# Shaping a minibinder for a bacterial acetyltransferase

How do you cover a surface where greasy and charged side chains sit side by side? Our site, on the [ribosomal protein bS18]-alanine N-acetyltransferase of a Bacillota bacterium, mixes aromatic rings with hydroxyls, acids and bases. A binder has to bury the nonpolar parts without stranding polar groups away from water.

Here is the target: MMEFEIRPLKKKDIEKVANLEAACFVKPWPLNQIAYEFKGNPCAKVFVAVDKEESILGYLDFMITFDSATIDRICVMEKYRNRGIASKLLDKMVEVCKSQKDKVEFITLEVRLSNQKAISLYEKNGWQRVVIKPKYYDDGEDAIYMIRSLI

And here is our starting minibinder, 65 residues long: REFIPREIDGTRTDYIVQLPNLLIVVKIYKGDEPALAVVTRNGRRKKPEVLRENVLEFLEEAVAQ

Structure prediction before any mutation:
């Protein structure tokens, strides 16, 4: 069983997360955007999955605004997928949302309709499909809007 | 004042303005979905507001208060 922990992003992780972004996404966030999420975005919460050598296995960026949270970014390094890392990142987000002084009532996301693995992951973790947003993505693909209630 | 957009993935653009005693978040979605604004002033959050008009004008007015 691979050991890892979920913890808040640290300054030392920023460059490693930028490298993970390049491995996970066709259009990765640049280093300065990740740095902005660390210190400049007052609404952002960023968590990393790390092993005991401090390698970054995955990360989650979400924003809390008023009574809701939105997942802005989540990825797990390909070779470490299917080991519960994404689910543990989602569990941490729910824990943080529930601990807020002002009640967070639900967590939202959009996901490509074709991304059945991600949809299944979210459903197993308590998200429900709500509505299709037509031609939401730049290439014309629809999104499914999903919500998890915390109340 | 110049407001710098935060791009998520080509589907949503956010404006986040933080000043002493003022936090404004405007989320702009692709398509026909109206923009959503959340304003916290002097530590008091206002209900989210749907914007059907010019977002930059809204930001300028809110900062000027």
């Amino acid at each position: 069983m691979m050991e890892f922990e979920i913890r808040p992003l640290k300054k030392k992780d920023i460059e490693k997360v930028a490298n993970l972004e390049a491995a996970c996404f066709v259009k990765p966030w640049p280093l300065n955007q990740i740095a902005y999420e660390f210190k400049g975005n007052p609404c952002a919460k960023v968590f990393v999955a790390v092993d005991k050598e401090e390698s970054i296995l995955g990360y989650l960026d979400f924003m809390i605004t008023f009574d809701s949270a939105t997942i802005d970014r989540i990825c797990v390094m390909e070779k470490y997928r299917n080991r519960g890392i994404a689910s543990k990142l989602l569990d941490k987000m729910v824990e943080v949302c529930k601990s807020q002084k002002d009640k967070v009532e639900f967590i939202t996301l959009e996901v490509r309709l074709s991304n059945q693995k991600a949809i299944s992951l979210y459903e197993k973790n308590g998200w429900q499909r709500v509505v299709i947003k037509p031609k939401y993505y730049d290439d014309g693909e629809d999104a499914i809007y999903m919500i998890r209630s915390l109340i | 004042r110049e407001f710098i957009p935060r791009e998520i993935d080509g589907t949503r653009t956010d404006y986040i303005v933080q000043l002493p005693n003022l936090l404004i978040v405007v989320k702009i979605y692709k398509g026909d979905e109206p923009a959503l604004a959340v304003v916290t002033r002097n530590g008091r959050r206002k209900k989210p507001e749907v914007l059907r008009e010019n977002v930059l004008e809204f930001l300028e007015e809110a900062v000027a208060q």

Every structure and every effect of a replacement is inferred from computation, with nothing measured. We compare each mutant with the template, meaning the best design so far.

## Thr11 to Gly

The Thr11 to Gly mutant shows greatly improved predicted binding. In this binder loop, threonine rests against the target's Tyr136 and Tyr137, whereas glycine only grazes Tyr136. Meanwhile, binder Ile8 and Leu23 gain contact with target Asp72 and Pro42, respectively. Perhaps a smaller, more flexible residue lets the binder settle better. We carry Gly11 forward.

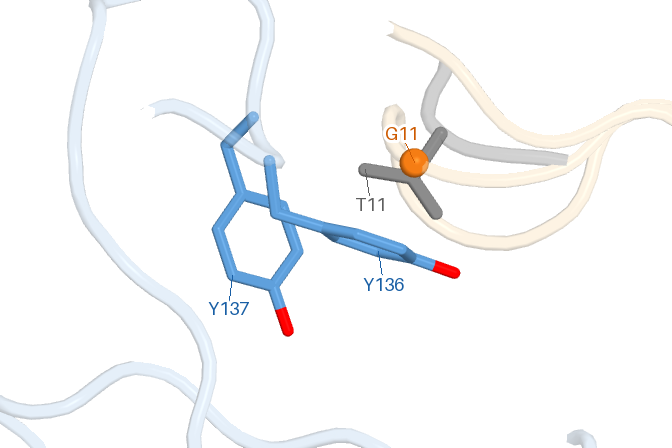
Thr11 to Gly, with the old side chain gray, the new residue orange, and target Tyr136 and Tyr137 blue. Only one of the repeated predictions is pictured each time, with dashes for its possible hydrogen bonds; the text follows the consensus of the predictions, so the two can differ.

## Lys27 to Met

Modelled with the target, the Lys27 to Met mutant seems a far weaker binder. Lysine, on the binder's second strand, hydrogen-bonds to target Thr65. With methionine, no reliable arrangement of the complex emerges. Losing the charged, hydrogen-bonding tip may be the cause, and we keep lysine.

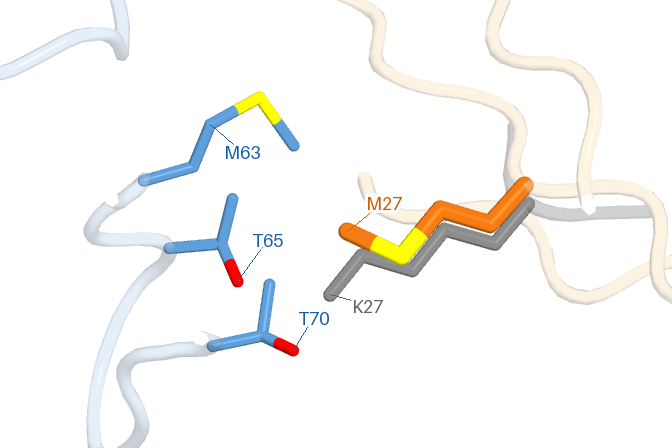
Lys27 to Met, beside target Met63, Thr65 and Thr70.

## Tyr29 to Gln

Compared with the template, the binder carrying Tyr29 to Gln shows a large loss of predicted affinity. This second-strand tyrosine only brushes target Glu110, Lys133 and Tyr136, yet the mutant cannot be placed with confidence. Such light contacts don't explain the loss. Tyrosine stays.

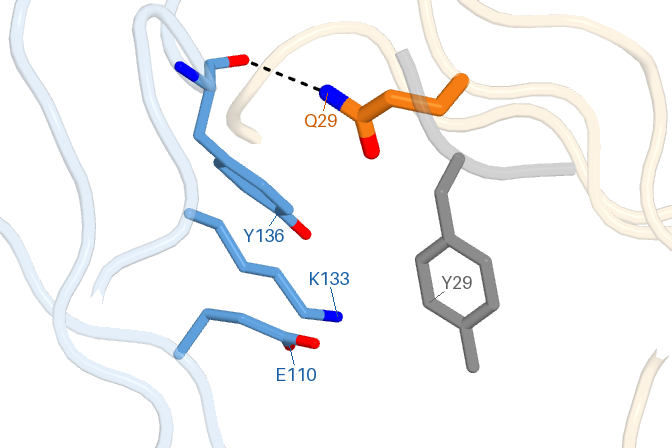
Tyr29 to Gln, with target Glu110, Lys133 and Tyr136.

## Ile8 to Asp

The Ile8 to Asp mutant shows sharply reduced computed binding. The loop isoleucine lies against target Trp29 and Asp72. Aspartate makes a backbone hydrogen bond to Trp29 but gives up that packing, and an acid is probably unwelcome near Asp72. We retain isoleucine.

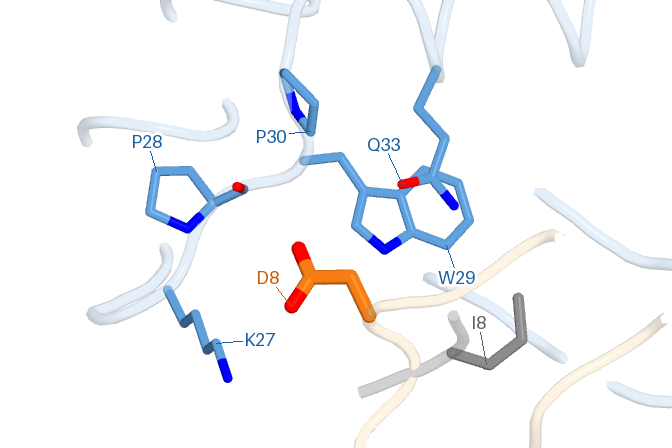
Ile8 to Asp, the old binder overlaid on the new pose, with target Lys27, Pro28, Trp29, Pro30 and Gln33.

## Arg6 to Ser

In the modelled complex, the Arg6 to Ser mutant appears much weaker. In the template, this loop arginine only skims target Gln33 and Tyr36, but serine leaves the binder without a convincing placement. Arginine pairs with target Glu37 and Asp72 in the starting design, so its charge may matter. It stays.

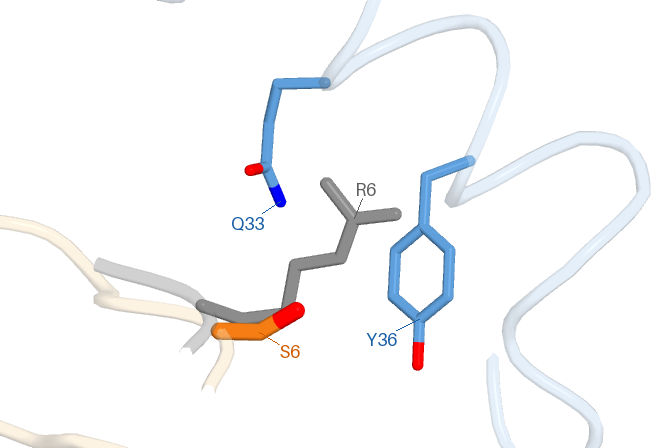
Arg6 to Ser, near target Gln33 and Tyr36.

## Val38 to Tyr

Relative to the template, Val38 to Tyr brings a gain in predicted affinity. Valine, on the third strand, touches target Thr65, and tyrosine reaches Phe66 as well. The ring plausibly covers more of this patch, although binder Arg45 loses its hydrogen bond to the Phe66 backbone. This mutant becomes the template.

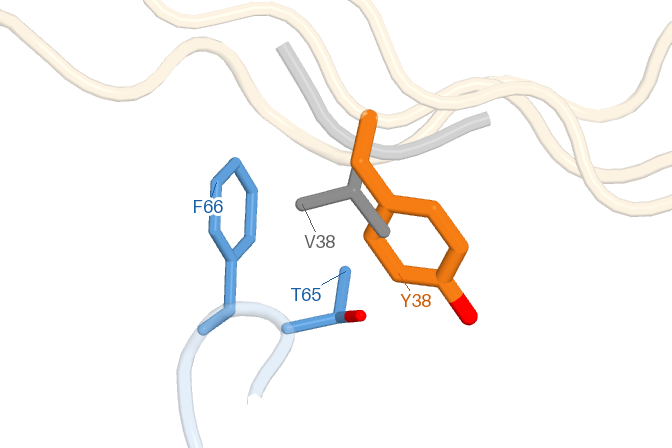
Val38 to Tyr, with target Thr65 and Phe66.

## Glu33 to Ile

The Glu33 to Ile mutant shows essentially unchanged predicted binding. The loop glutamate hardly reaches target Lys133, while isoleucine leans against it. Added packing may simply offset a lost charge attraction. We keep glutamate.

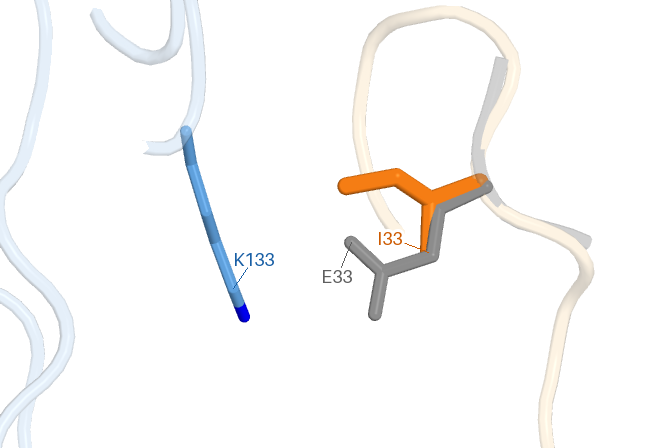
Glu33 to Ile, beside target Lys133.

## Lys27 to Met, with Tyr38 present

Modelled on the newer template, the Lys27 to Met mutant seems a weaker binder. Lysine both packs against target Thr65 and hydrogen-bonds to it, whereas methionine makes only glancing contact with Met63, Thr65 and Thr70. These target hydroxyls apparently suit a polar tip, so lysine remains.

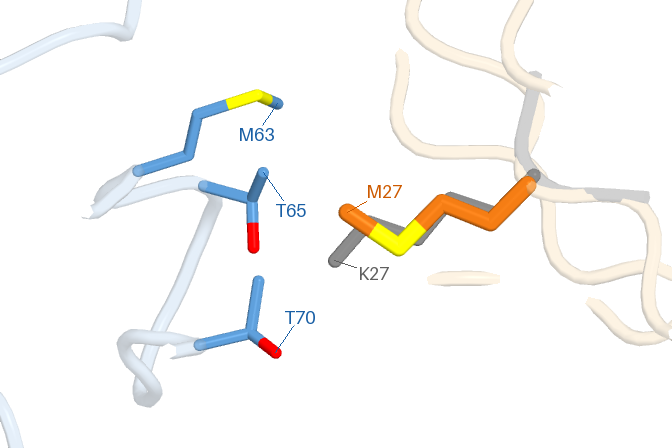
Lys27 to Met, with target Met63, Thr65 and Thr70.

## Tyr29 to Leu

Against the template, Tyr29 to Leu gives a large drop in predicted affinity. Both side chains touch the target only lightly, though binder Glu7 loses a backbone hydrogen bond to target Trp29. Since neither glutamine nor leucine substitutes, the ring may support the binder's local shape. We keep it.

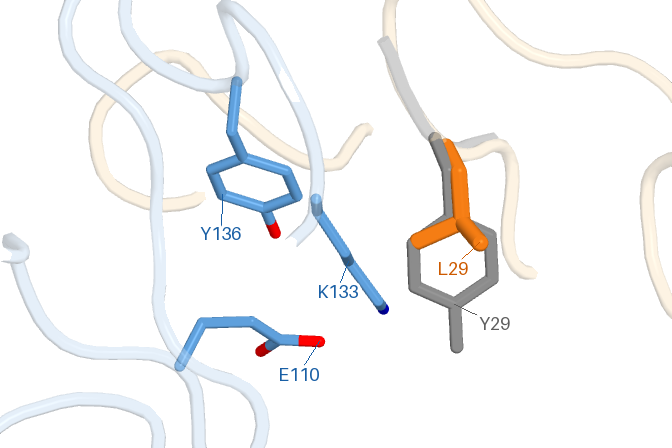
Tyr29 to Leu, near target Glu110, Lys133 and Tyr136.

## Arg45 to Lys

The Arg45 to Lys mutant shows about the same computed binding. In this loop, either residue lies against target Phe66 and forms a salt bridge with Asp102. Arginine's further bridge to target Asp67 is lost, which suggests it is dispensable. The template is unchanged.

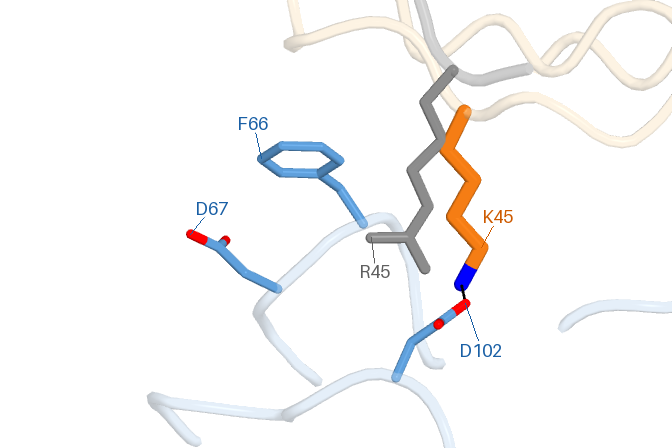
Arg45 to Lys, with target Phe66, Asp67 and Asp102.

## Thr40 to Glu

The Thr40 to Glu mutant, modelled in complex, seems a stronger binder. Threonine, on the third strand, scarcely reaches target Phe66, while the longer glutamate packs against it, presumably through its methylene groups. Elsewhere, binder Arg6, Glu7 and Ile8 gain contacts and binder Lys27 loses its hold on target Thr65, so the benefit may not be purely local. Glu40 joins the template.

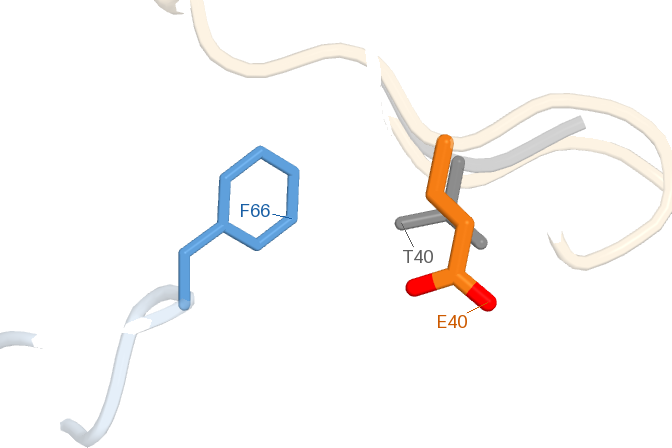
Thr40 to Glu, beside target Phe66.

## Ile16 to Met

Compared with the template, the binder carrying Ile16 to Met suffers a large loss of expected affinity. Isoleucine, on the first strand, nestles against target Pro42 and Met63, and methionine yields no dependable complex. Both are hydrophobic, so isoleucine's branched, strand-favoring shape probably matters. It stays.

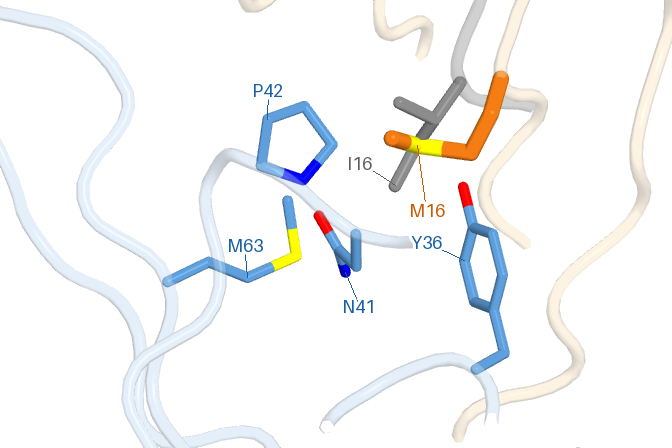
Ile16 to Met, with target Tyr36, Asn41, Pro42 and Met63.

## Lys27 to Arg

The Lys27 to Arg mutant shows little change in predicted binding. The binder's lysine now only grazes target Thr65 and Thr70, and arginine restores a hydrogen bond to Thr65. Taken with the methionine results, this suggests that a positive, polar tip matters more than that particular bond. We stay with lysine.

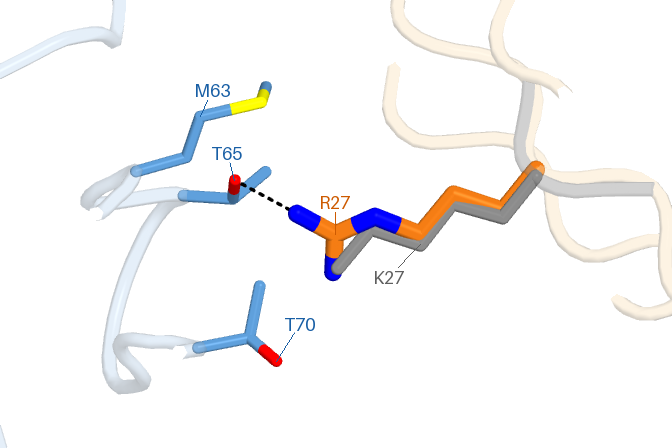
Lys27 to Arg, near target Met63, Thr65 and Thr70.

## Glu40 to Trp

As modelled, the Glu40 to Trp mutant looks weaker. Tryptophan touches target Thr65 as well as Phe66, but binder Glu7 and Ile8 lose their backbone hydrogen bonds to target Gln33 and Trp29. The bulky ring may shift the whole binder. We drop this replacement.

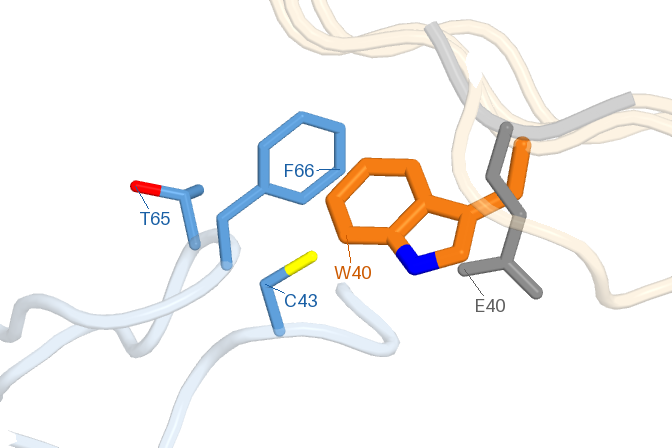
Glu40 to Trp, with target Cys43, Thr65 and Phe66.

## Glu40 to Asn

Relative to the template, Glu40 to Asn lowers predicted affinity. Glutamate's packing against target Phe66 disappears, and asparagine finds no lasting contact. Like threonine, it may be too short, although a role for charge remains possible. Glutamate stays.

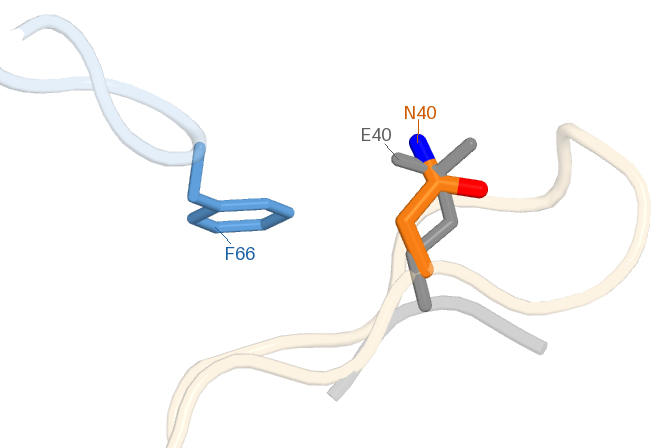
Glu40 to Asn, beside target Phe66.

## Lys46 to Tyr

The Lys46 to Tyr mutant shows greatly reduced predicted binding. The loop lysine just brushes target Phe66, and tyrosine has no consistent partner, which explains little. Further away, binder Ile16 leaves target Pro42 and Met63 for Tyr36, hinting that the interface slips. We keep lysine.

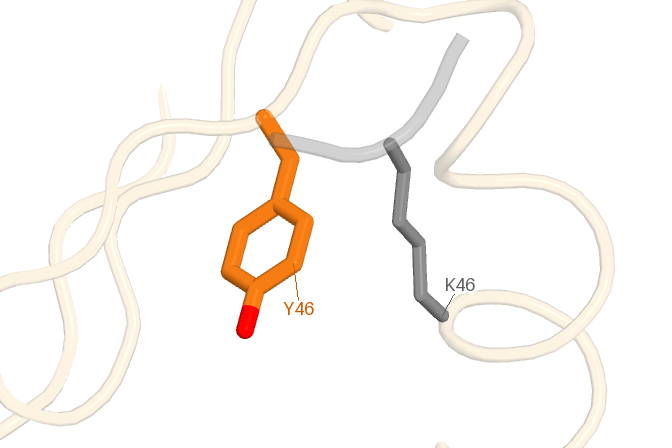
Lys46 to Tyr, with no target residue close enough to be drawn.

## Thr11 to Gly, Val38 to Tyr and Thr40 to Glu together

Our best design carries these three replacements. Its interface is confidently modelled, and it is predicted to bind far better than the starting design.

Here is its sequence: REFIPREIDGGRTDYIVQLPNLLIVVKIYKGDEPALAYVERNGRRKKPEVLRENVLEFLEEAVAQ

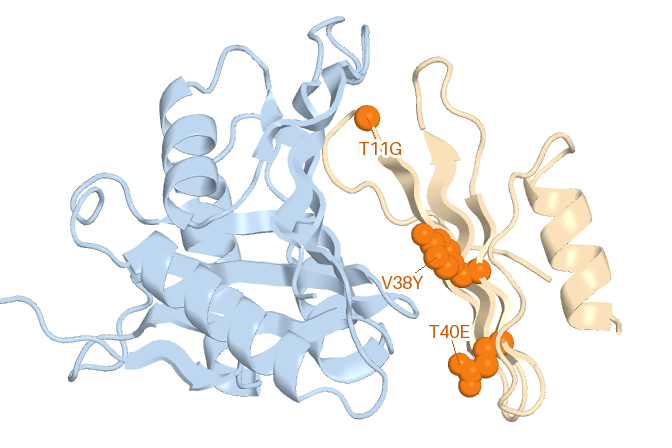
The whole final complex, with the target pale blue, the binder pale orange, and the changed positions Gly11, Tyr38 and Glu40 as orange spheres.

So what does this target want? In the binder's first loop, the predictions favor a positive Arg6 near target Glu37 and Asp72, a nonpolar Ile8 by target Trp29, and a small, flexible Gly11. On the strands, they favor a branched Ile16 against target Pro42 and Met63, lysine or arginine at position 27, and tyrosine at 29. Around target Phe66, they favor the ring of Tyr38, the reach of Glu40, and a positive residue at 45 that pairs with target Asp102. Binder position 33 accepts either glutamate or isoleucine.

On the binder, the predictions disfavor serine at 6, aspartate at 8, methionine at 16 or 27, and a short or very bulky side chain at 40. They also caution against treating light contact as freedom to change, since the replacements tried at Tyr29 and Lys46 all carry a large predicted cost.